Engineer: The target is elongation factor 1-beta from a Candidatus Bathyarchaeota archaeon.

Target sequence: MPAMRRSNYLAMRKMPRLRPTLQMSKVRLHRTIEKIQLTKVLVSIKIFPSDTTTDMNVLKDKVRKTLEGKASIYKYEEEPVAFGLVALIAHVLVPEEVQGRMDEVEDLLKQTDGVSEVQVMVSRRIA

Starting minibinder: MDELVRYFLRQFRELKRRGLMSPRRARRYGESAARLMLRIYRAAGMPEEERRRILREFFREFDRI

Co-folded model of the target and the binder:
């Protein structure tokens, strides 16, 4: 399991056993429930560079740094738009349990150097 | 029809057909597309009157979708 910040709404009690030490193992059951409740949202975000001369590999590196610790990048795609402008499509996994994380991701990307606009194209919940 | 207008209208129609557009998301989409088109047209030196005409065309069609 990747190292992740714990959700504030989840219990902190963590014990493995289920009998007398099973009462102490209620924490282990709570941890299992916490893991089951952790869901990801797969989001396709279209990122428009500031100009037509943007190096796509440079932009990908900036996006990766911007999202480090916030969302996982699954895949990139590039899509021609118009007038030589190419959009970068980032397919990202965003933790659903973190309140406002998708809004944070969108705002951070919009503020990234070399980015003019971002548009969320698709989102769906996955387990 | 302007190339960017066609691009954004086509994309929006597809997203709406898939049920991916709430009224609030649609409004944000239209605002985002308008900002990007204005940025591109200004950088290309397009006169304000032409930019205004193109955006009127975009929103006329966008509001019908």
């Amino acid at each position: 399991m990747p190292a992740m910040r714990r959700s504030n709404y989840l219990a902190m009690r963590k014990m493995p056993r289920l009998r007398p030490t099973l009462q102490m193992s209620k924490v282990r059951l709570h941890r299992t429930i916490e893991k089951i409740q952790l869901t990801k949202v797969l989001v396709s975000i279209k990122i428009f560079p500031s100009d037509t001369t943007t190096d796509m590999n440079v932009l990908k590196d900036k996006v990766r740094k911007t999202l480090e610790g916030k969302a996982s990048i699954y895949k990139y795609e590039e899509e021609p738009v118009a007038f030589g402008l190419v959009a970068l499509i980032a397919h990202v996994l965003v933790p659903e349990e973190v309140q406002g994380r998708m809004d944070e991701v969108e705002d951070l990307l919009k503020q990234t150097d070399g980015v003019s606009e971002v548009q969320v194209m698709v989102s769906r919940r996955i387990a | 029809m302007d190339e960017l207008v066609r691009y954004f209208l086509r994309q929006f129609r597809e997203l709406k057909r898939r049920g991916l557009m709430s009224p609030r998301r649609a409004r944000r989409y239209g605002e985002s597309a308008a900002r990007l088109m204005l940025r591109i047209y200004r950088a290309a030196g397009m006169p304000e009157e032409e930019r205004r005409r193109i955006l009127r065309e975009f929103f006329r069609e966008f509001d019908r979708i």

Analyst: All structures and binding effects here are inferred by computation, not observed.

Engineer: Is the binder's p.Leu36Ile mutant worth pursuing?

Analyst: Not for binding, which is predicted to be about unchanged. Either side chain, from the binder's second helix, rests against target Phe48 and Glu117. Binder Arg28 loses its salt bridge to target Glu106, at no apparent cost.

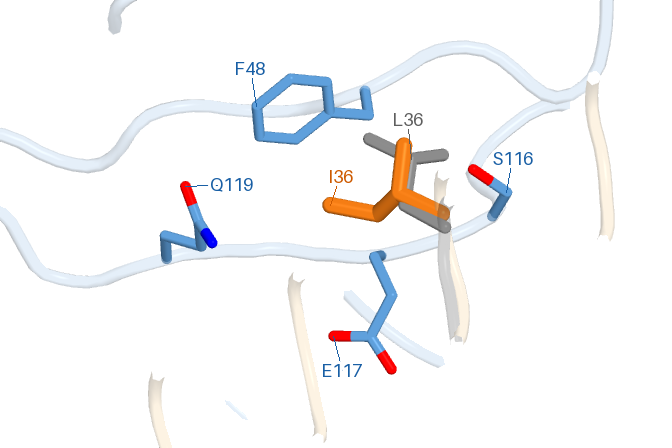
p.Leu36Ile near Phe48 and Glu117, with the old side chain gray, the new one orange and target residues blue. Each close-up shows one of several predicted models, with close polar atoms joined by dashes; the text counts only contacts that most of the models share.

Engineer: What happens to binding with p.Tyr7Ile?

Analyst: It likely drops sharply. Tyr7, in the first helix, hydrogen-bonds to target Lys46 and Glu79 and lies against Phe48, Glu79 and Val81. With isoleucine, no reliable bound arrangement emerges, perhaps because it cannot cover those strands as a ring does.

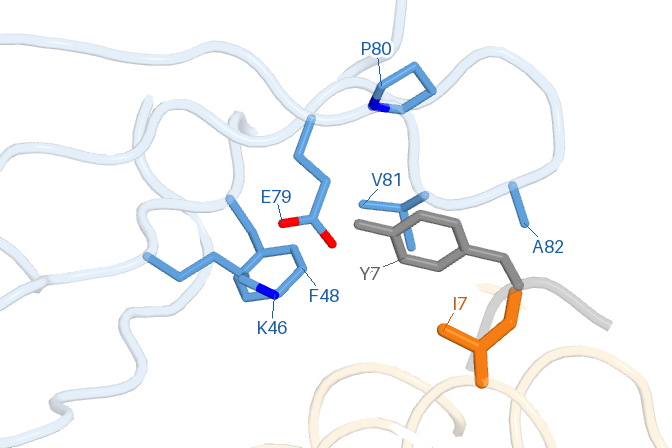
p.Tyr7Ile with target Lys46, Phe48, Glu79 and Val81.

Engineer: Would p.Leu55Ile be a step backward?

Analyst: Yes, predicted binding worsens. Neither residue at this third-helix position keeps contact with the target. Binder Arg25 loses its hydrogen bond to the backbone of target Val120, so the effect may be indirect.

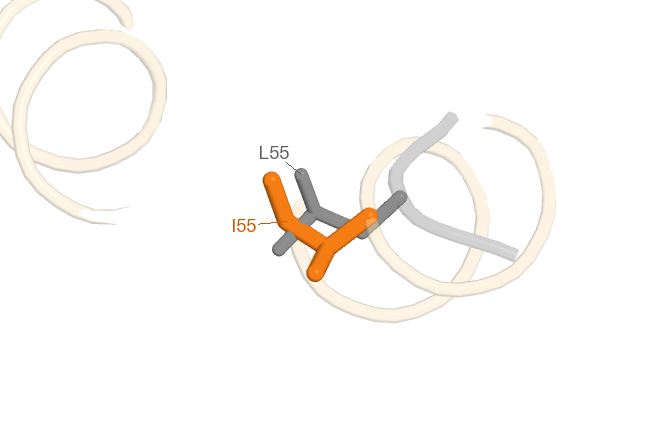
p.Leu55Ile, with no target residue close enough to draw.

Engineer: Does p.Leu15Tyr with p.Arg39Leu hold the target more firmly than the best design so far?

Analyst: No, less firmly in the prediction. Tyr15 keeps leucine's contact with target Met121 and adds Val122, while binder Tyr29 also reaches Met121. But Arg39 lay against target Ser116, and Leu39 only grazes it and Ser50. Neither change can be blamed individually.

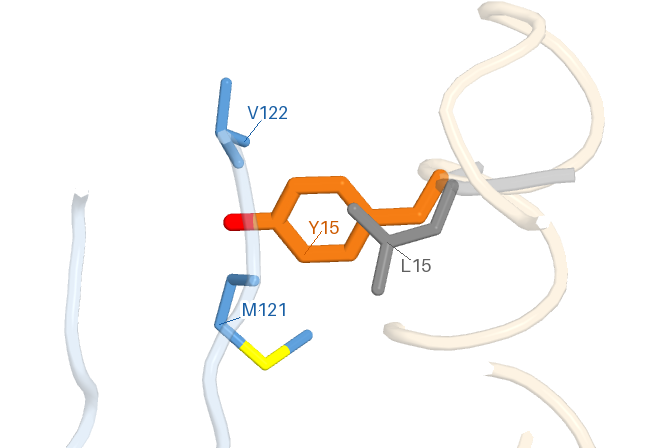
p.Leu15Tyr with target Met121 and Val122.

Engineer: Is p.Ala33Ser worth pursuing?

Analyst: Yes, it is predicted to bind better. Ala33, in the second helix, hardly reaches target Gln119. Serine adds a hydroxyl with little bulk and hydrogen-bonds to that glutamine, which plausibly explains the gain. This becomes the best design so far.

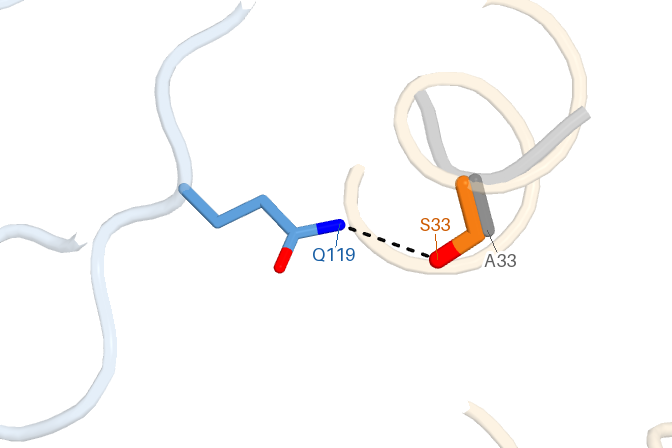
p.Ala33Ser with target Gln119.

Engineer: What happens to binding with p.Glu3Lys and p.Arg25Gln together?

Analyst: It likely stays put. Glu3 rests on target Ala82, whereas lysine only brushes Ala82 and Phe83. Arg25 here just skims target Ser123, and glutamine makes no lasting contact. Neither original side chain seems essential.

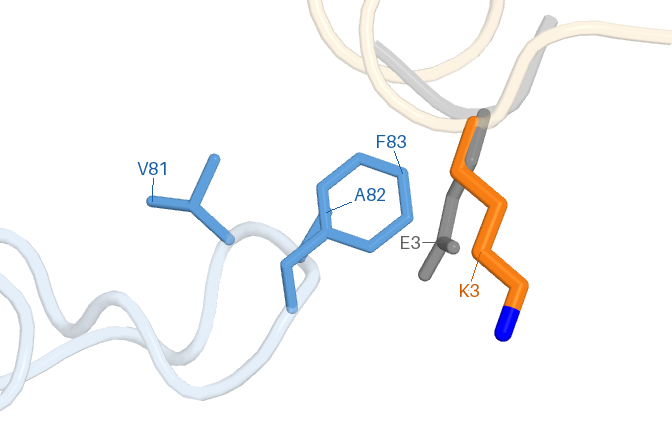
p.Glu3Lys with target Val81, Ala82 and Phe83.

Engineer: Would p.Phe8Tyr be a step backward?

Analyst: Yes, predicted binding worsens greatly. Phe8, in the first helix, sits against target Phe48, and the mutant has no dependable bound structure. That hydrophobic contact may leave neither room nor a partner for a hydroxyl.

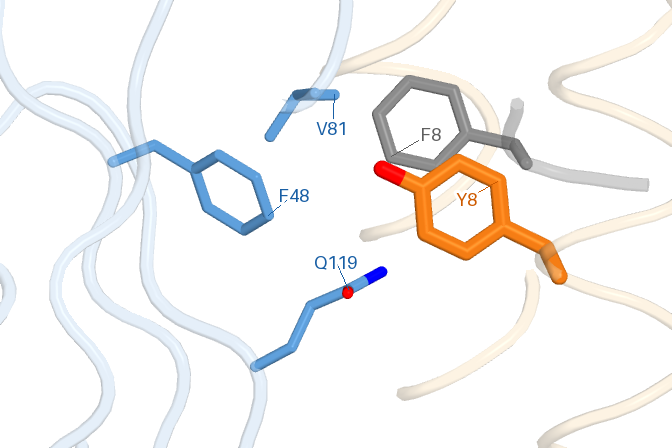
p.Phe8Tyr with target Phe48, Val81 and Gln119.

Engineer: Does combining p.Leu15Glu and p.Ser33Met give a firmer hold?

Analyst: No, the modelled hold is far weaker. Glu15 still meets target Met121, but puts a charge beside a greasy side chain. Met33 gives up the hydrogen bond to target Gln119, and binder Ser32 loses its own. Binder Ile40 gains target Phe83 and Leu85, while Arg35 stops leaning on target Glu117. Either change could be responsible.

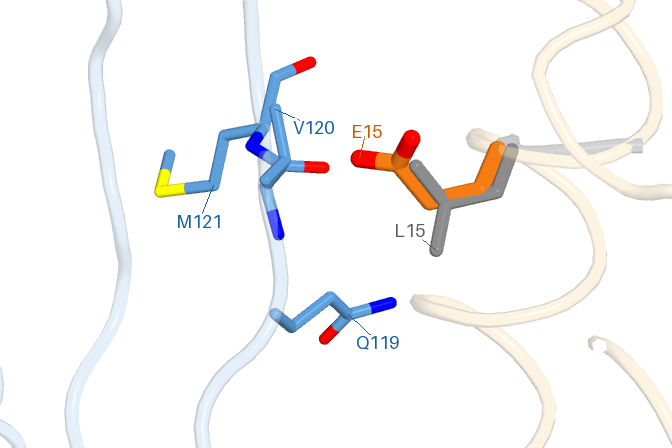
p.Leu15Glu near target Gln119, Val120 and Met121, with the old binder laid onto the new pose.

Engineer: Is p.Phe8Ser with p.Gln11Glu worth pursuing?

Analyst: No, it is expected to bind much worse. Ser8 loses the contact with target Phe48, while position 11 only brushes target Lys46 and Met121 either way. Binder Glu3 and Leu4 lose their hold on the target's Ala82 and Phe83 patch, though Ile40 gains Phe83. Losing the ring may loosen the first helix, but this pair cannot establish that.

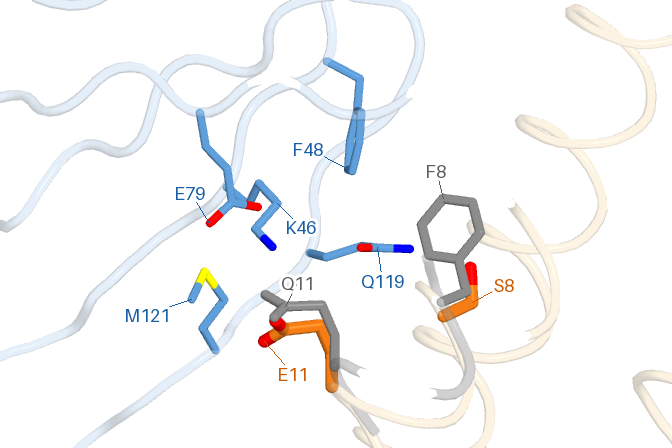
p.Phe8Ser and p.Gln11Glu with target Lys46, Phe48, Glu79 and Met121.

Engineer: What happens to binding with p.Arg25His?

Analyst: It likely stays about level. Arginine skims target Ser123, while histidine hydrogen-bonds to the backbone of target Val120. Binder Glu3 and Arg39 also gain contacts, yet none of this brings a clear benefit.

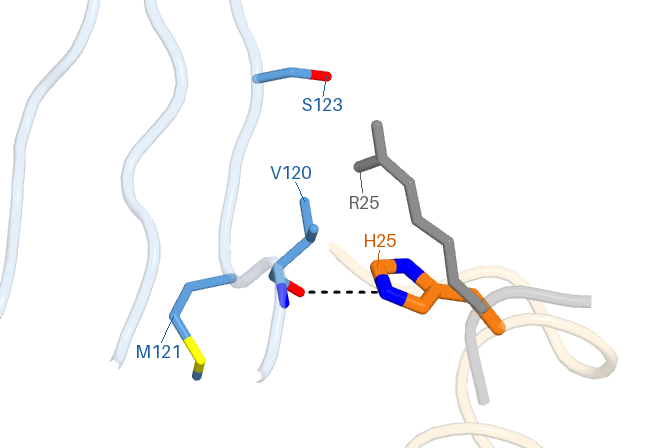
p.Arg25His with target Val120, Met121 and Ser123.

Engineer: Would p.Gln11Glu alone be a step backward?

Analyst: Yes, computed binding worsens. Glutamate turns light contacts into a salt bridge with target Lys46 and packing against Met121, and binder Arg25 gains salt bridges too. However, Glu11 also sits near target Glu79, and repulsion may outweigh those gains. The drop is smaller than with p.Phe8Ser included, suggesting that losing Phe8 does its own harm.

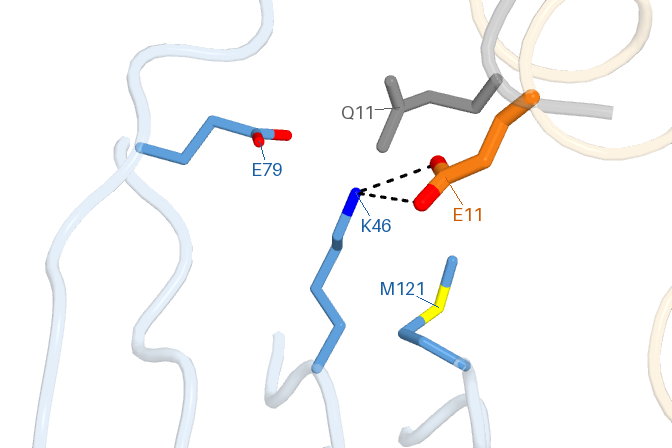
p.Gln11Glu with target Lys46, Glu79 and Met121.

Engineer: Does p.Leu36Asp leave the target more firmly bound?

Analyst: No, far less firmly by prediction, with no trustworthy placement of the binder. Leu36 lies against target Phe48 and Glu117. Aspartate would remove hydrophobic cover from the ring and bring a negative charge near the glutamate, both probably costly.

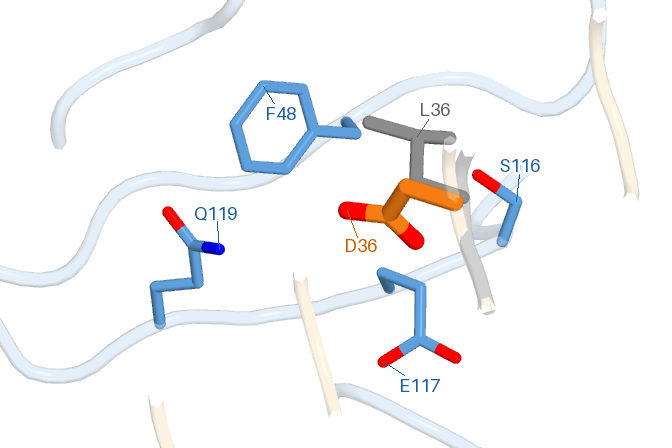
p.Leu36Asp near target Phe48 and Glu117, with the mutant laid onto the earlier design's pose.

Engineer: Is p.Ala44Met worth pursuing?

Analyst: Yes, its predicted binding is better. Ala44, late in the second helix, has no stable target contact. Methionine reaches target Phe83 in a loop, probably adding useful hydrophobic packing. Binder Arg25 also gains a hydrogen bond to the backbone of target Met121. This is now the best design so far, with Ser33 retained.

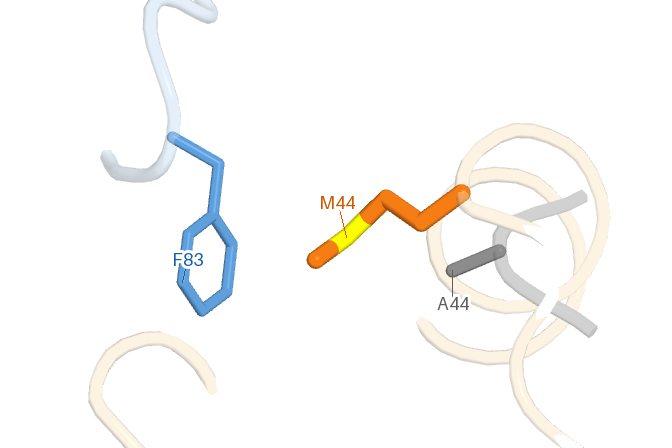
p.Ala44Met with target Phe83.

Engineer: What happens to binding with p.Tyr29Trp?

Analyst: It likely goes down. Tyr29 lies across target Gln119 and Met121. Tryptophan keeps Gln119 and adds a hydrogen bond to it, but loses Met121. The larger ring may fit this surface less well.

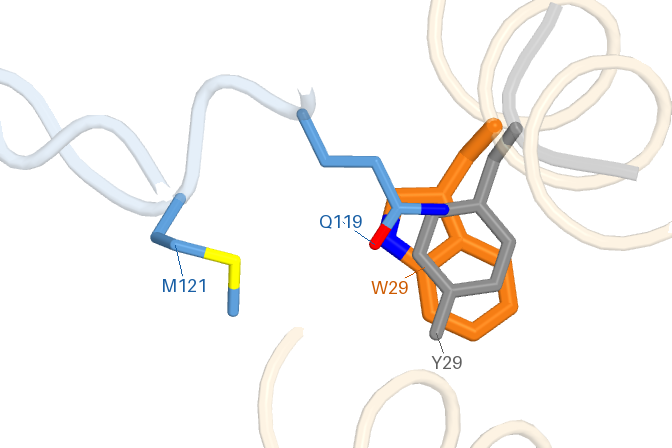
p.Tyr29Trp with target Gln119 and Met121.

Engineer: Would p.Arg35Glu be a step backward?

Analyst: Yes, binding is predicted to worsen. Arg35 leans on target Glu117 and forms a salt bridge with it, despite the nearby positive charge of target Lys110. Glutamate replaces that attraction with likely repulsion from Glu117. New hydrogen bonds from binder Arg39 to target Ser116 apparently fail to compensate.

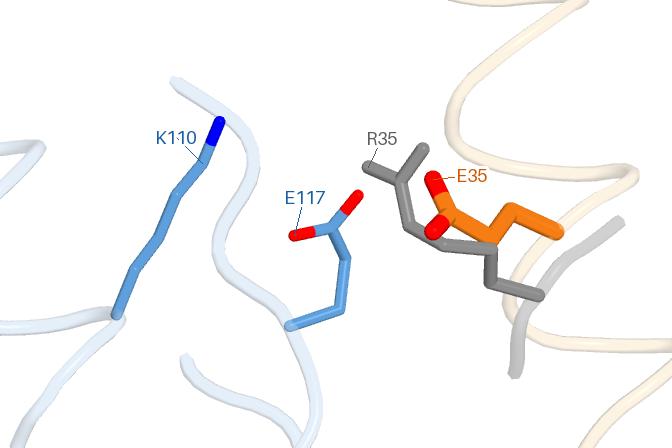
p.Arg35Glu with target Lys110 and Glu117.

Engineer: Does p.Arg28Pro tighten the hold?

Analyst: No, the predicted hold is about as firm. Proline drops the salt bridge to target Glu106, and binder Leu20 and Arg25 lose contacts with target Val122 and Met121. Proline often disrupts helices too, so the contacts do not explain this tolerance well.

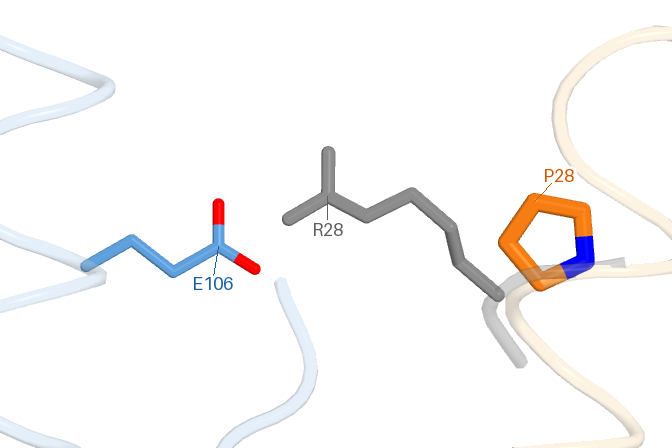
p.Arg28Pro with target Glu106.

Engineer: Is p.Leu36Ile with p.Ile40Met worth pursuing?

Analyst: Yes, it is modelled to bind better. Leu36 here touches only target Phe48, while isoleucine meets Glu117 too. Ile40 grazes target Phe83 and Leu85, whereas methionine settles against Thr52 and Leu85. Binder Asp2 also gains target Phe83. Since p.Leu36Ile was neutral earlier, methionine's reach may be what helps, but it is never tested alone. Both changes join the best design so far.

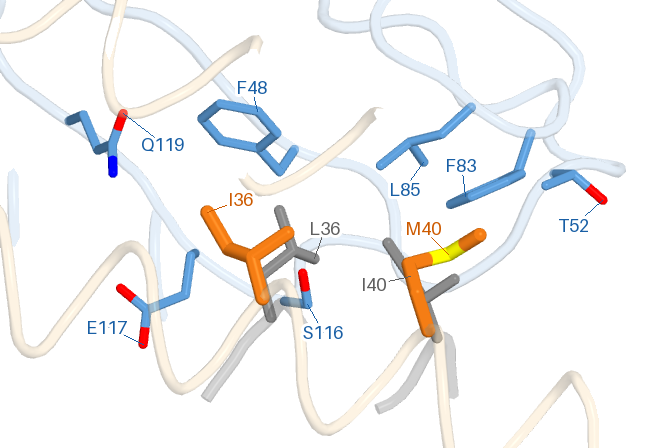
p.Leu36Ile and p.Ile40Met with target Phe48, Thr52, Leu85 and Glu117.

Engineer: What happens to binding with p.Tyr7Phe?

Analyst: It likely stays put. Phenylalanine loses the hydrogen bonds to target Lys46 and Glu79 but still covers Phe48, Glu79 and Val81. Given the isoleucine result, the ring seems to matter more than the hydroxyl. Tyr7 stays.

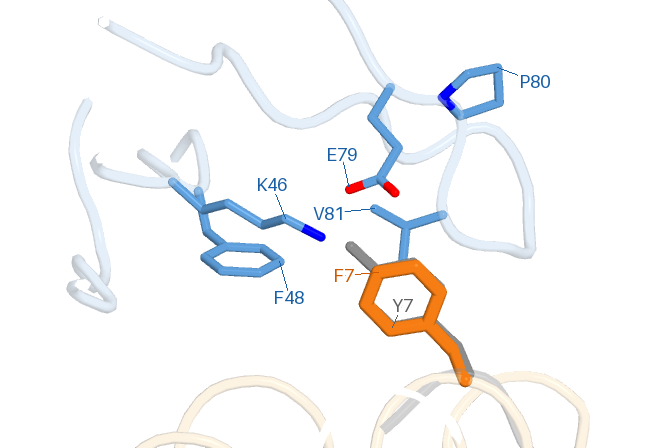
p.Tyr7Phe with target Lys46, Phe48, Glu79 and Val81.

Engineer: Which design is best overall?

Analyst: The one carrying p.Ala33Ser, p.Leu36Ile, p.Ile40Met and p.Ala44Met. It is predicted to bind far better than the start, with a confidently modelled interface.

Final sequence: MDELVRYFLRQFRELKRRGLMSPRRARRYGESSARIMLRMYRAMGMPEEERRRILREFFREFDRI

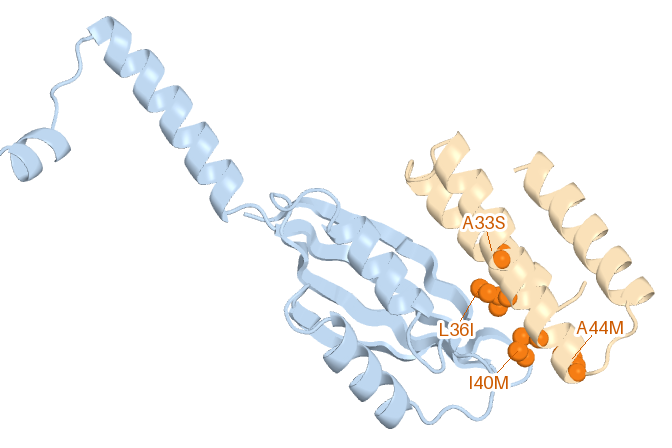
The final complex, with the target pale blue, the binder pale orange and side chains that differ from the start as orange spheres.

Engineer: What does this target want from a binder?

Analyst: The predictions favor hydrophobic cover for target Phe48: an aromatic ring at binder position 7, phenylalanine at 8, and leucine or isoleucine at 36. They also favor methionine at 44 against target Phe83 and, less certainly, at 40 against Thr52 and Leu85. Target Gln119 suits a small hydrogen-bonding serine at binder 33 and tyrosine at 29, while target Glu117 suits arginine at 35. Binder positions 3, 25 and 28 look tolerant.

The predictions disfavor acidic residues at binder 11, 35 and 36, near the target's glutamates, along with isoleucine at 7, tyrosine or serine at 8, and tryptophan at 29. Even away from the interface, leucine is preferred to isoleucine at binder 55.